Reading single swaps in an antibody against ThiS

The target is the thiamine biosynthesis protein ThiS from Eubacteriales, a small sulfur carrier protein: MRVIVNGREEILAEGLPLRDFIHSKGLVPEAYVFMLNDRVLARDELDRIFLKENDRLEILRFVGGG
The binder is an antibody Fv, heavy chain then light chain, and the starting design reads: VH: QVQLQQSGAELARPGASVKLSCKASGYDFDKSIMQWLKQRPGQGLEWIGAILPYDGRTKFTQKFKDKATLTADKSSTTAYMQLSSLASEDSAVYYCAREDVSGPYEVYWGQGTTLTVSS VL: QAVVTQESALTTSPGETVTLTCRSSTGAITENDDVNWVQEKPDHLFTGLIGGRSKRQPGVPARFSGSLIGDKAALIITGAQTEDEAIYFCALVISDVLVFGGGTKLTVL

Predicted structure:
Amino acid sequence: MRVIVNGREEILAEGLPLRDFIHSKGLVPEAYVFMLNDRVLARDELDRIFLKENDRLEILRFVGGG
Amino acid sequence: QVQLQQSGAELARPGASVKLSCKASGYDFDKSIMQWLKQRPGQGLEWIGAILPYDGRTKFTQKFKDKATLTADKSSTTAYMQLSSLASEDSAVYYCAREDVSGPYEVYWGQGTTLTVSS
Amino acid sequence: QAVVTQESALTTSPGETVTLTCRSSTGAITENDDVNWVQEKPDHLFTGLIGGRSKRQPGVPARFSGSLIGDKAALIITGAQTEDEAIYFCALVISDVLVFGGGTKLTVL
Repeated sequence: MRVIVNGREEILAEGLPLRDFIHSKGLVPEAYVFMLNDRVLARDELDRIFLKENDRLEILRFVGGG
Repeated sequence: QVQLQQSGAELARPGASVKLSCKASGYDFDKSIMQWLKQRPGQGLEWIGAILPYDGRTKFTQKFKDKATLTADKSSTTAYMQLSSLASEDSAVYYCAREDVSGPYEVYWGQGTTLTVSS
Repeated sequence: QAVVTQESALTTSPGETVTLTCRSSTGAITENDDVNWVQEKPDHLFTGLIGGRSKRQPGVPARFSGSLIGDKAALIITGAQTEDEAIYFCALVISDVLVFGGGTKLTVL
């Protein structure tokens, strides 16, 4: 399935859980803000999100410096 | 082009409060994280904290959590930092900085605001 | 509290390769750490150089690179130029806050 991550296309497994995607990227969830289709996600809802075809995911660093 | 325009120099007395501003343009203000930093001569850089303008959530270094208050006005694309109970150690240059997370690493700095606290 | 340590000063010459290092008091810096490098030029002119360990900001010359050397992060300037004379800060995320090193003053003679 096709997902746009920070403005770039990625091809992912169908129905991929968001937690699995975050883990695959080596991200520590507490250091980031996740936006799905322009909606900011609460931290406790990350466990309930499954990525879908044409989802737009923005990953924002909450702690600065890069 | 991303621009961060900070408010002008401030002179304040001990015990007062001051509110510094950072006007942003050239990006989606409420969906980027705005950071604030402090530099005193010989002290290097200290990270004060950050705000997400989208929902107002903040994070602070422990030293600054009772000193600084971060806010953002989405309609004016302006971030604010209020410093309270000013003391001489608050005399410094204060920066806002924005990090782009949706592409290549890009960090844009404001020009700084000088705060002088004197009796 | 966590301390990030850098060389206080280094001197190099135009054309030389110079390595600035960044050490954490909390342990080895690894590929799982976000390491950031920032340049300060006179009159408080700050420019981001490197983030995410090795990602250059667009417009930063290719002579700047970030890497890991042993337990430390490194900023490598390959073929230093006179305009590279500046103060260089590294920053690490430690316990969900950004911690800066004391800065390295690089002199290019």

Residues are numbered sequentially along each chain as shown. The site on the target has three parts. One is a greasy patch of Val33, Met35, Val40, Leu60 and Phe62. Beside it lie charged residues, among them Asp38, Arg43 and Arg61. The third is the chain's end, Val63 followed by Gly64, Gly65 and Gly66, where the glycines offer backbone and almost no side chain. In the starting design the heavy chain covers the greasy patch, with Ile33, Leu52 and Tyr54 among its contacts, while the light chain sits mostly over the glycine tail. Structures and effects alike are computed, not measured: each reported effect rests on an interface score from a structure prediction model.

Trial 1 makes three swaps in the starting design: heavy Y54V, light S95N and light L98S. Heavy Tyr54, in the second CDR, rests on target Val40. Light Leu98, in the third CDR, lies against Gly64 and Gly65, and light Ser95 has no lasting contact. As a result of the three swaps, predicted affinity increases, and they become part of the working design. Heavy Val54 now covers both Val40 and Ala42, while light Ser98 only grazes the glycines. The whole pose shifts as well, costing light Asp34 its salt bridge with Arg61. A small apolar side chain plausibly suits Val40 and Ala42, but the trial cannot say which swap brings the gain.

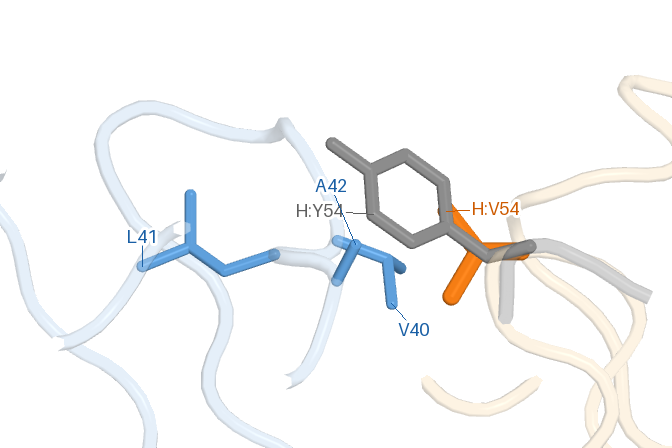
Heavy Y54V near target Val40, Leu41 and Ala42, with the old side chain gray, the new one orange, the target's residues blue, and the old binder laid onto the new pose. The close-ups each come from a single predicted structure, whose polar contacts are dashed; the discussion ignores those that don't recur across predictions.

Trial 2 puts arginine at two places, heavy V101R and light S98R. Heavy Val101, in the third CDR, lightly touches target Met35, Val40 and Leu60, and light Ser98 grazes the three glycines. The double variant is predicted to bind the target far worse, so the working design stays as it is. The model no longer places the complex with confidence, which leaves no new contacts to read. A likely reason is that a long charged side chain is a poor match for the greasy surface around heavy position 101, though the share of each swap is unknown.

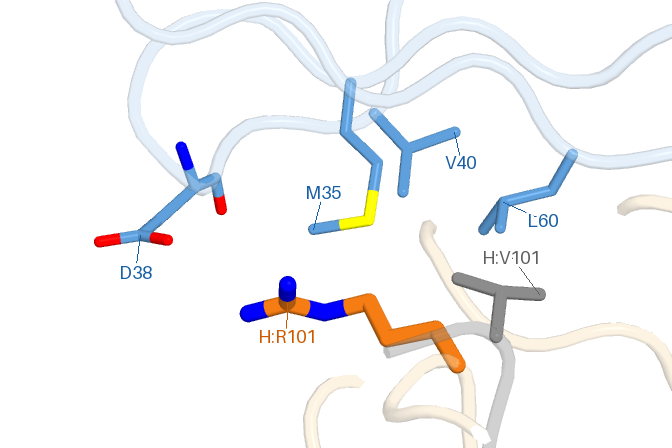
Heavy V101R near target Met35, Asp38, Val40 and Leu60, with the variant laid onto the earlier design's pose.

Trial 3 is a single swap, heavy E99R, which reverses a charge in the third CDR. In the working design Glu99 hydrogen-bonds to the backbone of target Gly65. Once E99R is made, the binder is expected to grip the target more tightly than before, and the swap is carried forward. Yet Arg99 only skims Val63, Gly64 and Gly65, and heavy Gln35 loses its contacts with Gly64 and Gly66. Heavy Arg57 does come to rest against Arg43. These contacts do not explain the gain.

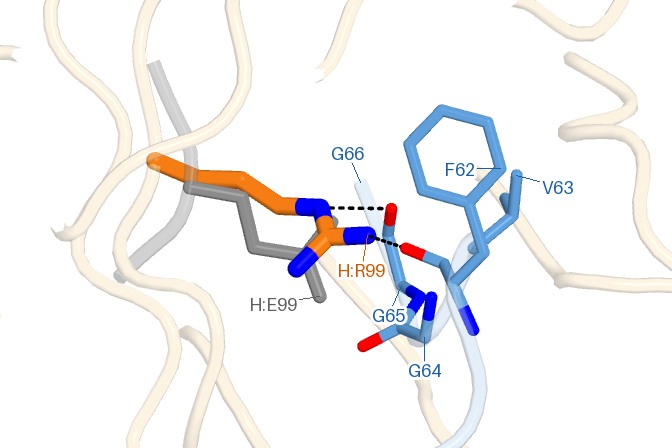
Heavy E99R near target Phe62, Val63, Gly64, Gly65 and Gly66.

Trial 4 joins heavy I33M to heavy R99N. Heavy Ile33, in the first CDR, sits against target Phe62, and Arg99 has the light contacts just described. As a result of the two swaps, predicted affinity decreases by a large margin, and neither is kept. The model gives no trustworthy placement for this variant. Asparagine is shorter than arginine and carries no charge, which may matter at 99, but this pair alone cannot separate that from the change at 33.

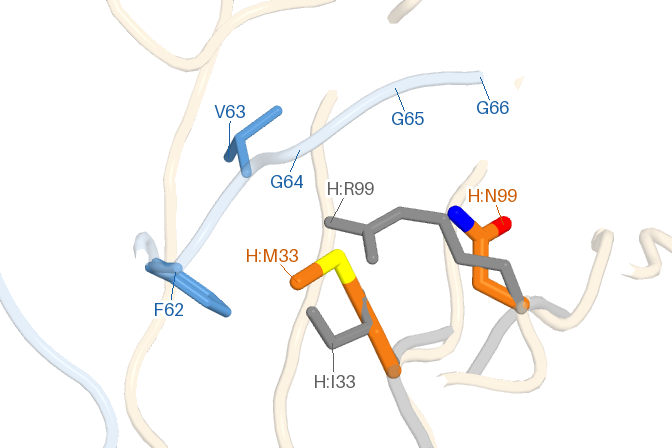
Heavy I33M and R99N near target Phe62, Val63, Gly64, Gly65 and Gly66, with the variant laid onto the earlier design's pose.

Trial 5 makes one swap in the second CDR, heavy R57K. Arg57 hydrogen-bonds to the backbone of target Tyr32 and lies against Arg43, a residue of the same charge. The R57K variant is predicted to bind the target far worse, and the working design stands. No reliable pose comes back, so the fate of those contacts is unknown. Lysine is also positive, so the swap does nothing to relieve the like charges at Arg43; that alone does not account for so large a drop.

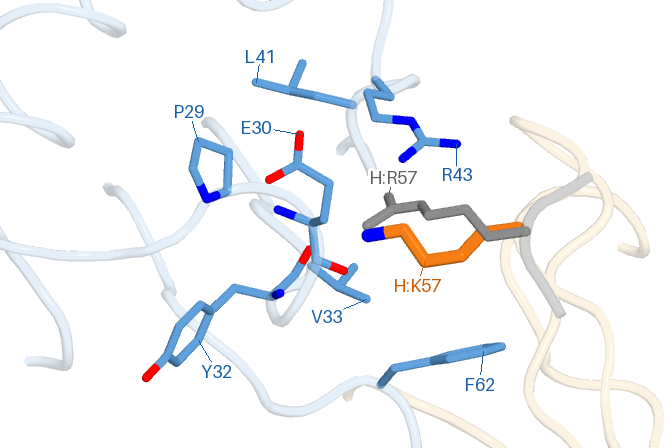
Heavy R57K near target Pro29, Glu30, Tyr32, Val33, Leu41, Arg43 and Phe62, with the variant laid onto the earlier design's pose.

Trial 6 brings in two large aromatic residues, heavy I33Y and light D96W. Heavy Ile33 rests on target Phe62, and light Asp96, in the third CDR, forms a salt bridge with Arg61. Once both swaps are made, the binder is expected to grip the target far more loosely than the working design does, and they are dropped. Again the model is unsure where the binder sits. Tryptophan cannot replace aspartate's negative charge opposite Arg61, a probable part of the loss, although the tyrosine may contribute too.

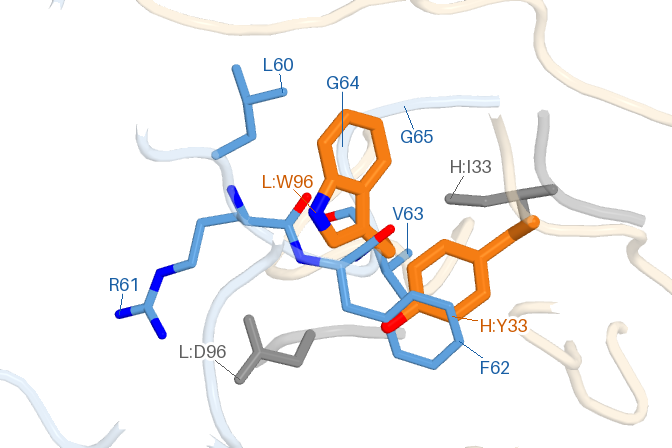
Light D96W and heavy I33Y near target Leu60, Arg61, Phe62, Val63, Gly64 and Gly65.

Trial 7 tests heavy V54E with heavy V101I. Val54 covers target Val40 and Ala42, and Val101 sits on Val40. As a result of this pair, predicted affinity decreases, and the working design is unchanged. Glu54 keeps both neighbors but comes near Glu45, which has the same charge. Ile101 moves its contact to Val33 and Leu60, and several contacts appear elsewhere. The repulsion between the two glutamates is a reasonable suspect, but V101I is not cleared.

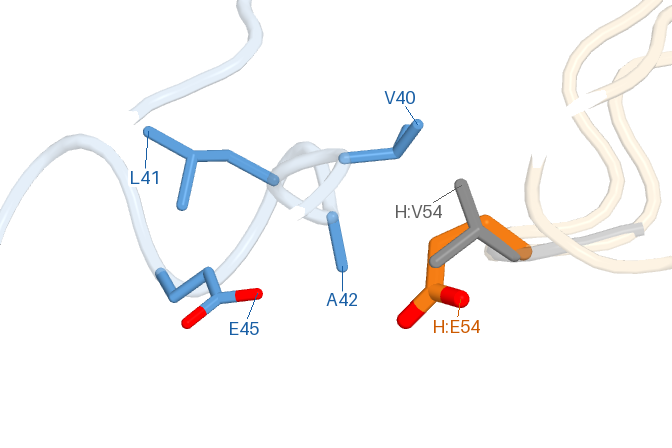
Heavy V54E near target Val40, Leu41, Ala42 and Glu45.

Trial 8 makes heavy R99N by itself. Arg99 still has only slight contact with target Val63, Gly64 and Gly65. The R99N variant is predicted to bind the target far worse, and arginine stays. Asn99 is just as lightly engaged, now with Arg61, Gly64 and Gly65, while heavy Arg57 loses its contact with Arg43. The contacts hardly account for a drop this large; the loss of arginine's length and charge is a possible cause. The trial does show that this swap alone is enough to do harm.

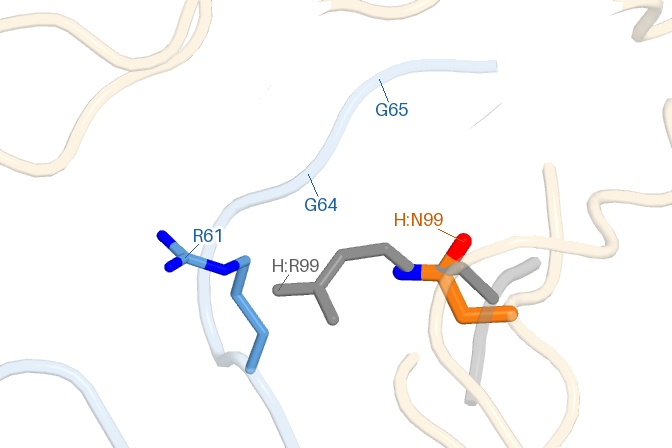
Heavy R99N near target Arg61, Gly64 and Gly65, with the old binder laid onto the new pose.

Trial 9 trims two side chains, heavy R57S and light V93A. Arg57 hydrogen-bonds to the backbone of target Tyr32 and lies against Arg43, and light Val93, in the third CDR, rests on Val63. Once the two swaps are made, the binder is expected to grip the target more tightly than the working design does, and both are carried forward. Ser57 only brushes Arg43 and Phe62, and light Ala93 reaches Val63 and Gly64. Heavy Gln35, Lys59 and Arg99 gain hydrogen bonds to the backbone of Gly66, Glu30 and Arg61 in turn. Removing a positive charge beside Arg43 may help, though V93A shares any credit.

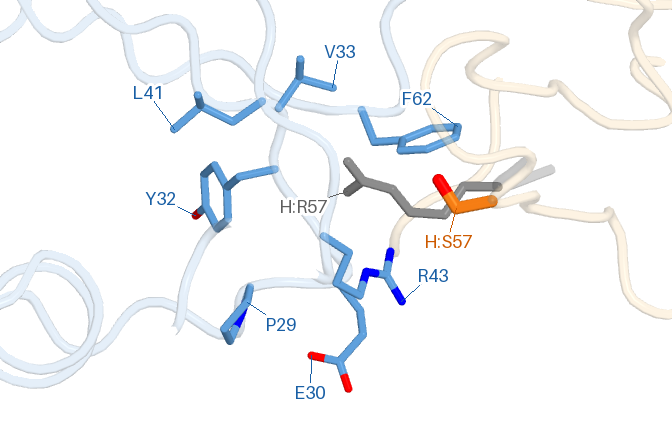
Heavy R57S near target Pro29, Glu30, Tyr32, Val33, Leu41, Arg43 and Phe62.

Trial 10 changes two neighbors in the third heavy CDR, Y105E and E106S. Tyr105 sits against target Leu60, while Glu106 has no lasting contact. As a result of the pair, predicted affinity holds, and the working design is kept. Neither new residue settles on the target. The contact between Tyr105 and Leu60 therefore seems to add little, perhaps because it lies at the margin of the greasy patch's coverage.

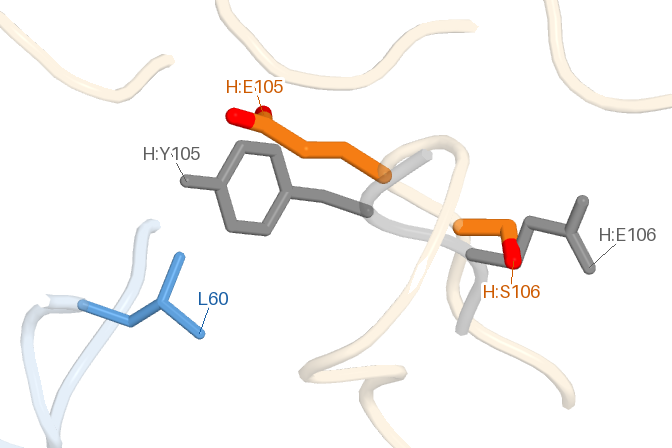
Heavy Y105E and E106S near target Leu60.

Trial 11 turns to the light chain, with N32D in the first CDR and R53T in the second. Neither old residue has a steady contact with the target. The double variant is predicted to bind the target about as well, and it is not adopted. The new residues make no contact either, which fits the flat result. Small shifts occur elsewhere, including the loss of light Asn36's hydrogen bond to the backbone of Gly66.

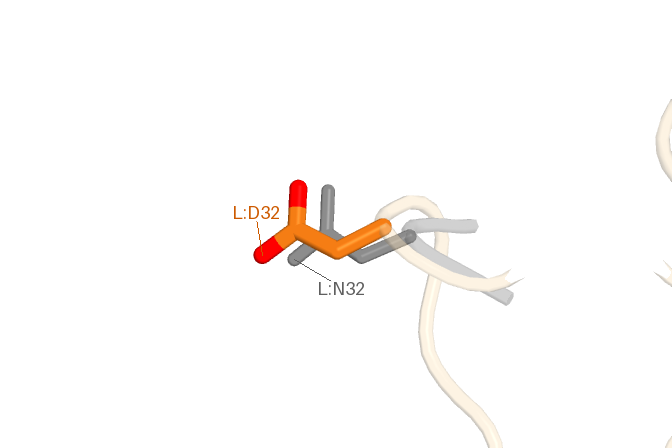
Light N32D, with no target residue close enough to be drawn.

Trial 12 is heavy L52Y alone. Leu52, in the second CDR, lies across target Val33, Val40 and Phe62. Once L52Y is made, the binder is expected to grip the target more loosely than the working design does, and leucine stays. Tyr52 keeps Val33 and Phe62 and gains a hydrogen bond to the backbone of Leu41, but it gives up Val40. A compact, wholly apolar side chain probably suits this greasy spot better than a bulkier one with a polar hydroxyl.

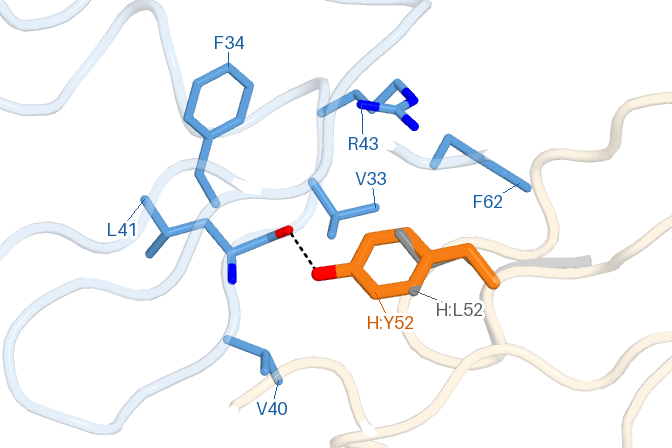
Heavy L52Y near target Val33, Phe34, Val40, Leu41, Arg43 and Phe62.

Trial 13 combines heavy D30T, heavy S102A and light N32D. Heavy Asp30 grazes target Val40, heavy Ser102 grazes Met35, and light Asn32 touches nothing steadily. As a result of the three swaps, predicted affinity holds, and the working design does not change. All three new residues behave much as the old ones did. Heavy Lys31 and Val101 pick up contacts with Val40 and Val33, without a visible benefit.

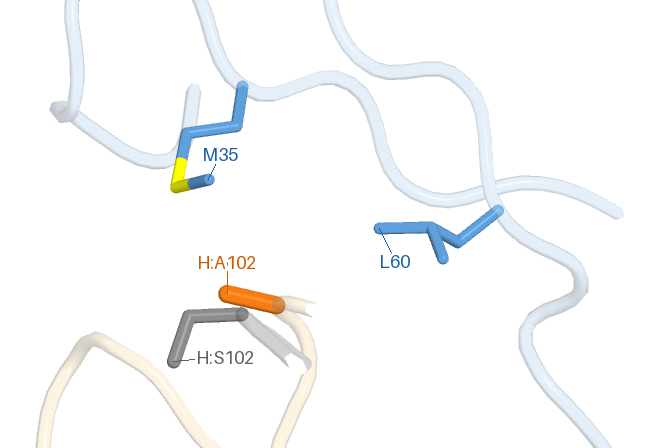
Heavy S102A near target Met35 and Leu60.

Trial 14 pairs heavy D30T with light Q57N. Asp30 again only skims target Val40, and light Gln57, in the second CDR, is clear of the target. The paired variant is predicted to bind the target about as well, so the working design remains. Thr30 touches Val40 as faintly as Asp30 did, and Asn57 finds no partner. Side chains this far from close contact probably have little to offer or to lose.

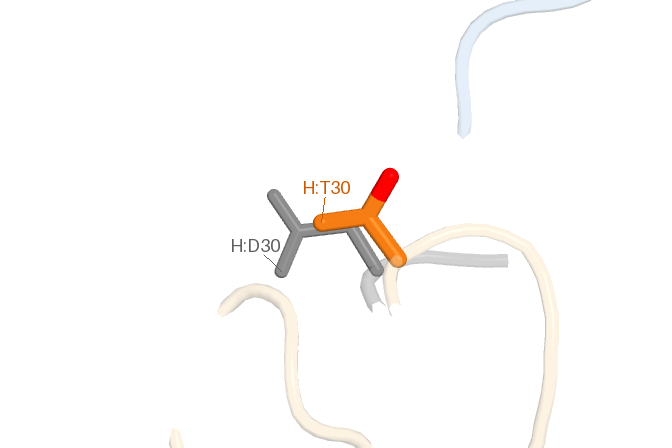
Heavy D30T, with no target residue close enough to be drawn.

Trial 15 takes heavy D30T and S102A together, without a light-chain swap. The old residues have the same faint contacts, Asp30 with target Val40 and Ser102 with Met35. Once the two are made, the binder is expected to grip the target about as tightly as the working design does, and they are set aside. Ala102 now rests properly on Met35, and heavy Lys31 on Val40. Alanine is less polar than serine, which fits the closer contact, but the prediction shows no gain from it.

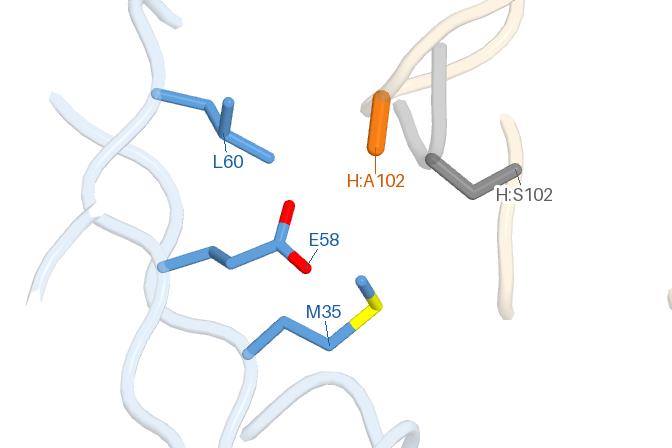
Heavy S102A near target Met35, Glu58 and Leu60.

Trial 16 joins heavy D55Q, heavy V101L and light N36Q. Heavy Asp55 rests on target Ala42 and hydrogen-bonds to the backbone of Arg43. Heavy Val101 lightly touches Val40 and Leu60. Light Asn36, in the first CDR, hydrogen-bonds to the backbone of Gly65 and Gly66. As a result of the three swaps, predicted affinity decreases, and none is kept. Gln55 bonds to the backbone of Leu41 instead, Leu101 settles on Leu60, and light Gln36 loses the tail altogether. Glutamine is longer than asparagine and may fit less well over the glycines, but the blame cannot be divided.

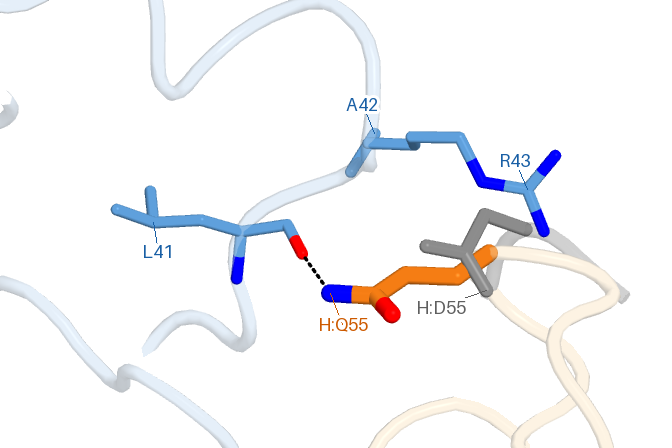
Heavy D55Q near target Leu41, Ala42 and Arg43.

The best design is therefore the one reached in trial 9. It carries heavy Y54V, R57S and E99R with light V93A, S95N and L98S, and it is predicted to bind far better than the starting design: VH: QVQLQQSGAELARPGASVKLSCKASGYDFDKSIMQWLKQRPGQGLEWIGAILPVDGSTKFTQKFKDKATLTADKSSTTAYMQLSSLASEDSAVYYCARRDVSGPYEVYWGQGTTLTVSS VL: QAVVTQESALTTSPGETVTLTCRSSTGAITENDDVNWVQEKPDHLFTGLIGGRSKRQPGVPARFSGSLIGDKAALIITGAQTEDEAIYFCALAINDVSVFGGGTKLTVL

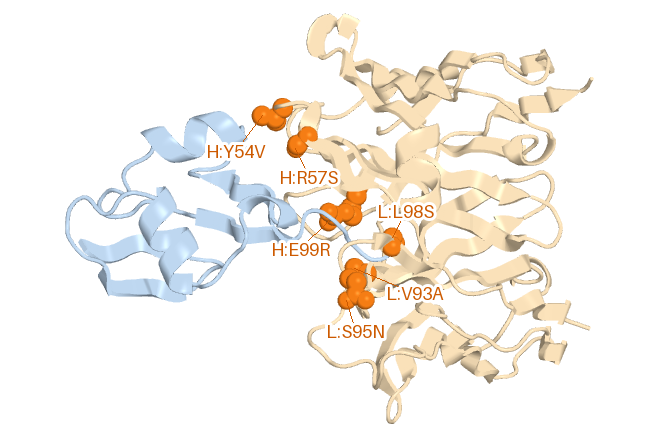
The whole final complex, target pale blue and binder pale orange, with the side chains that differ from the start as orange spheres.

What does this target want from a binder? Over the greasy patch, the predictions favor compact apolar side chains from the heavy chain. Leu52 has the clearest support, since tyrosine alone weakens it. Val54 fits Val40 and Ala42, and a glutamate there is best avoided with Glu45 close by, though both results at 54 come from combined swaps. Ile33 on Phe62 is worth keeping, as both variants that replace it fall far behind, each with a second swap.

At heavy 99 the predictions favor arginine over both glutamate and asparagine, each comparison made by a single swap. At heavy 57, lysine is strongly disfavored in place of arginine, while serine appears in a better design alongside light V93A. Over the glycine tail, small or polar light-chain residues such as Asn36, Ala93 and Ser98 suit the exposed backbone, and arginine at 98 or glutamine at 36 appears only in weaker combinations. Light Asp96 is best left to face Arg61. Heavy 30 and 102 and light 32, 53 and 57 tolerate the changes tried, so effort is better spent where the contacts are close.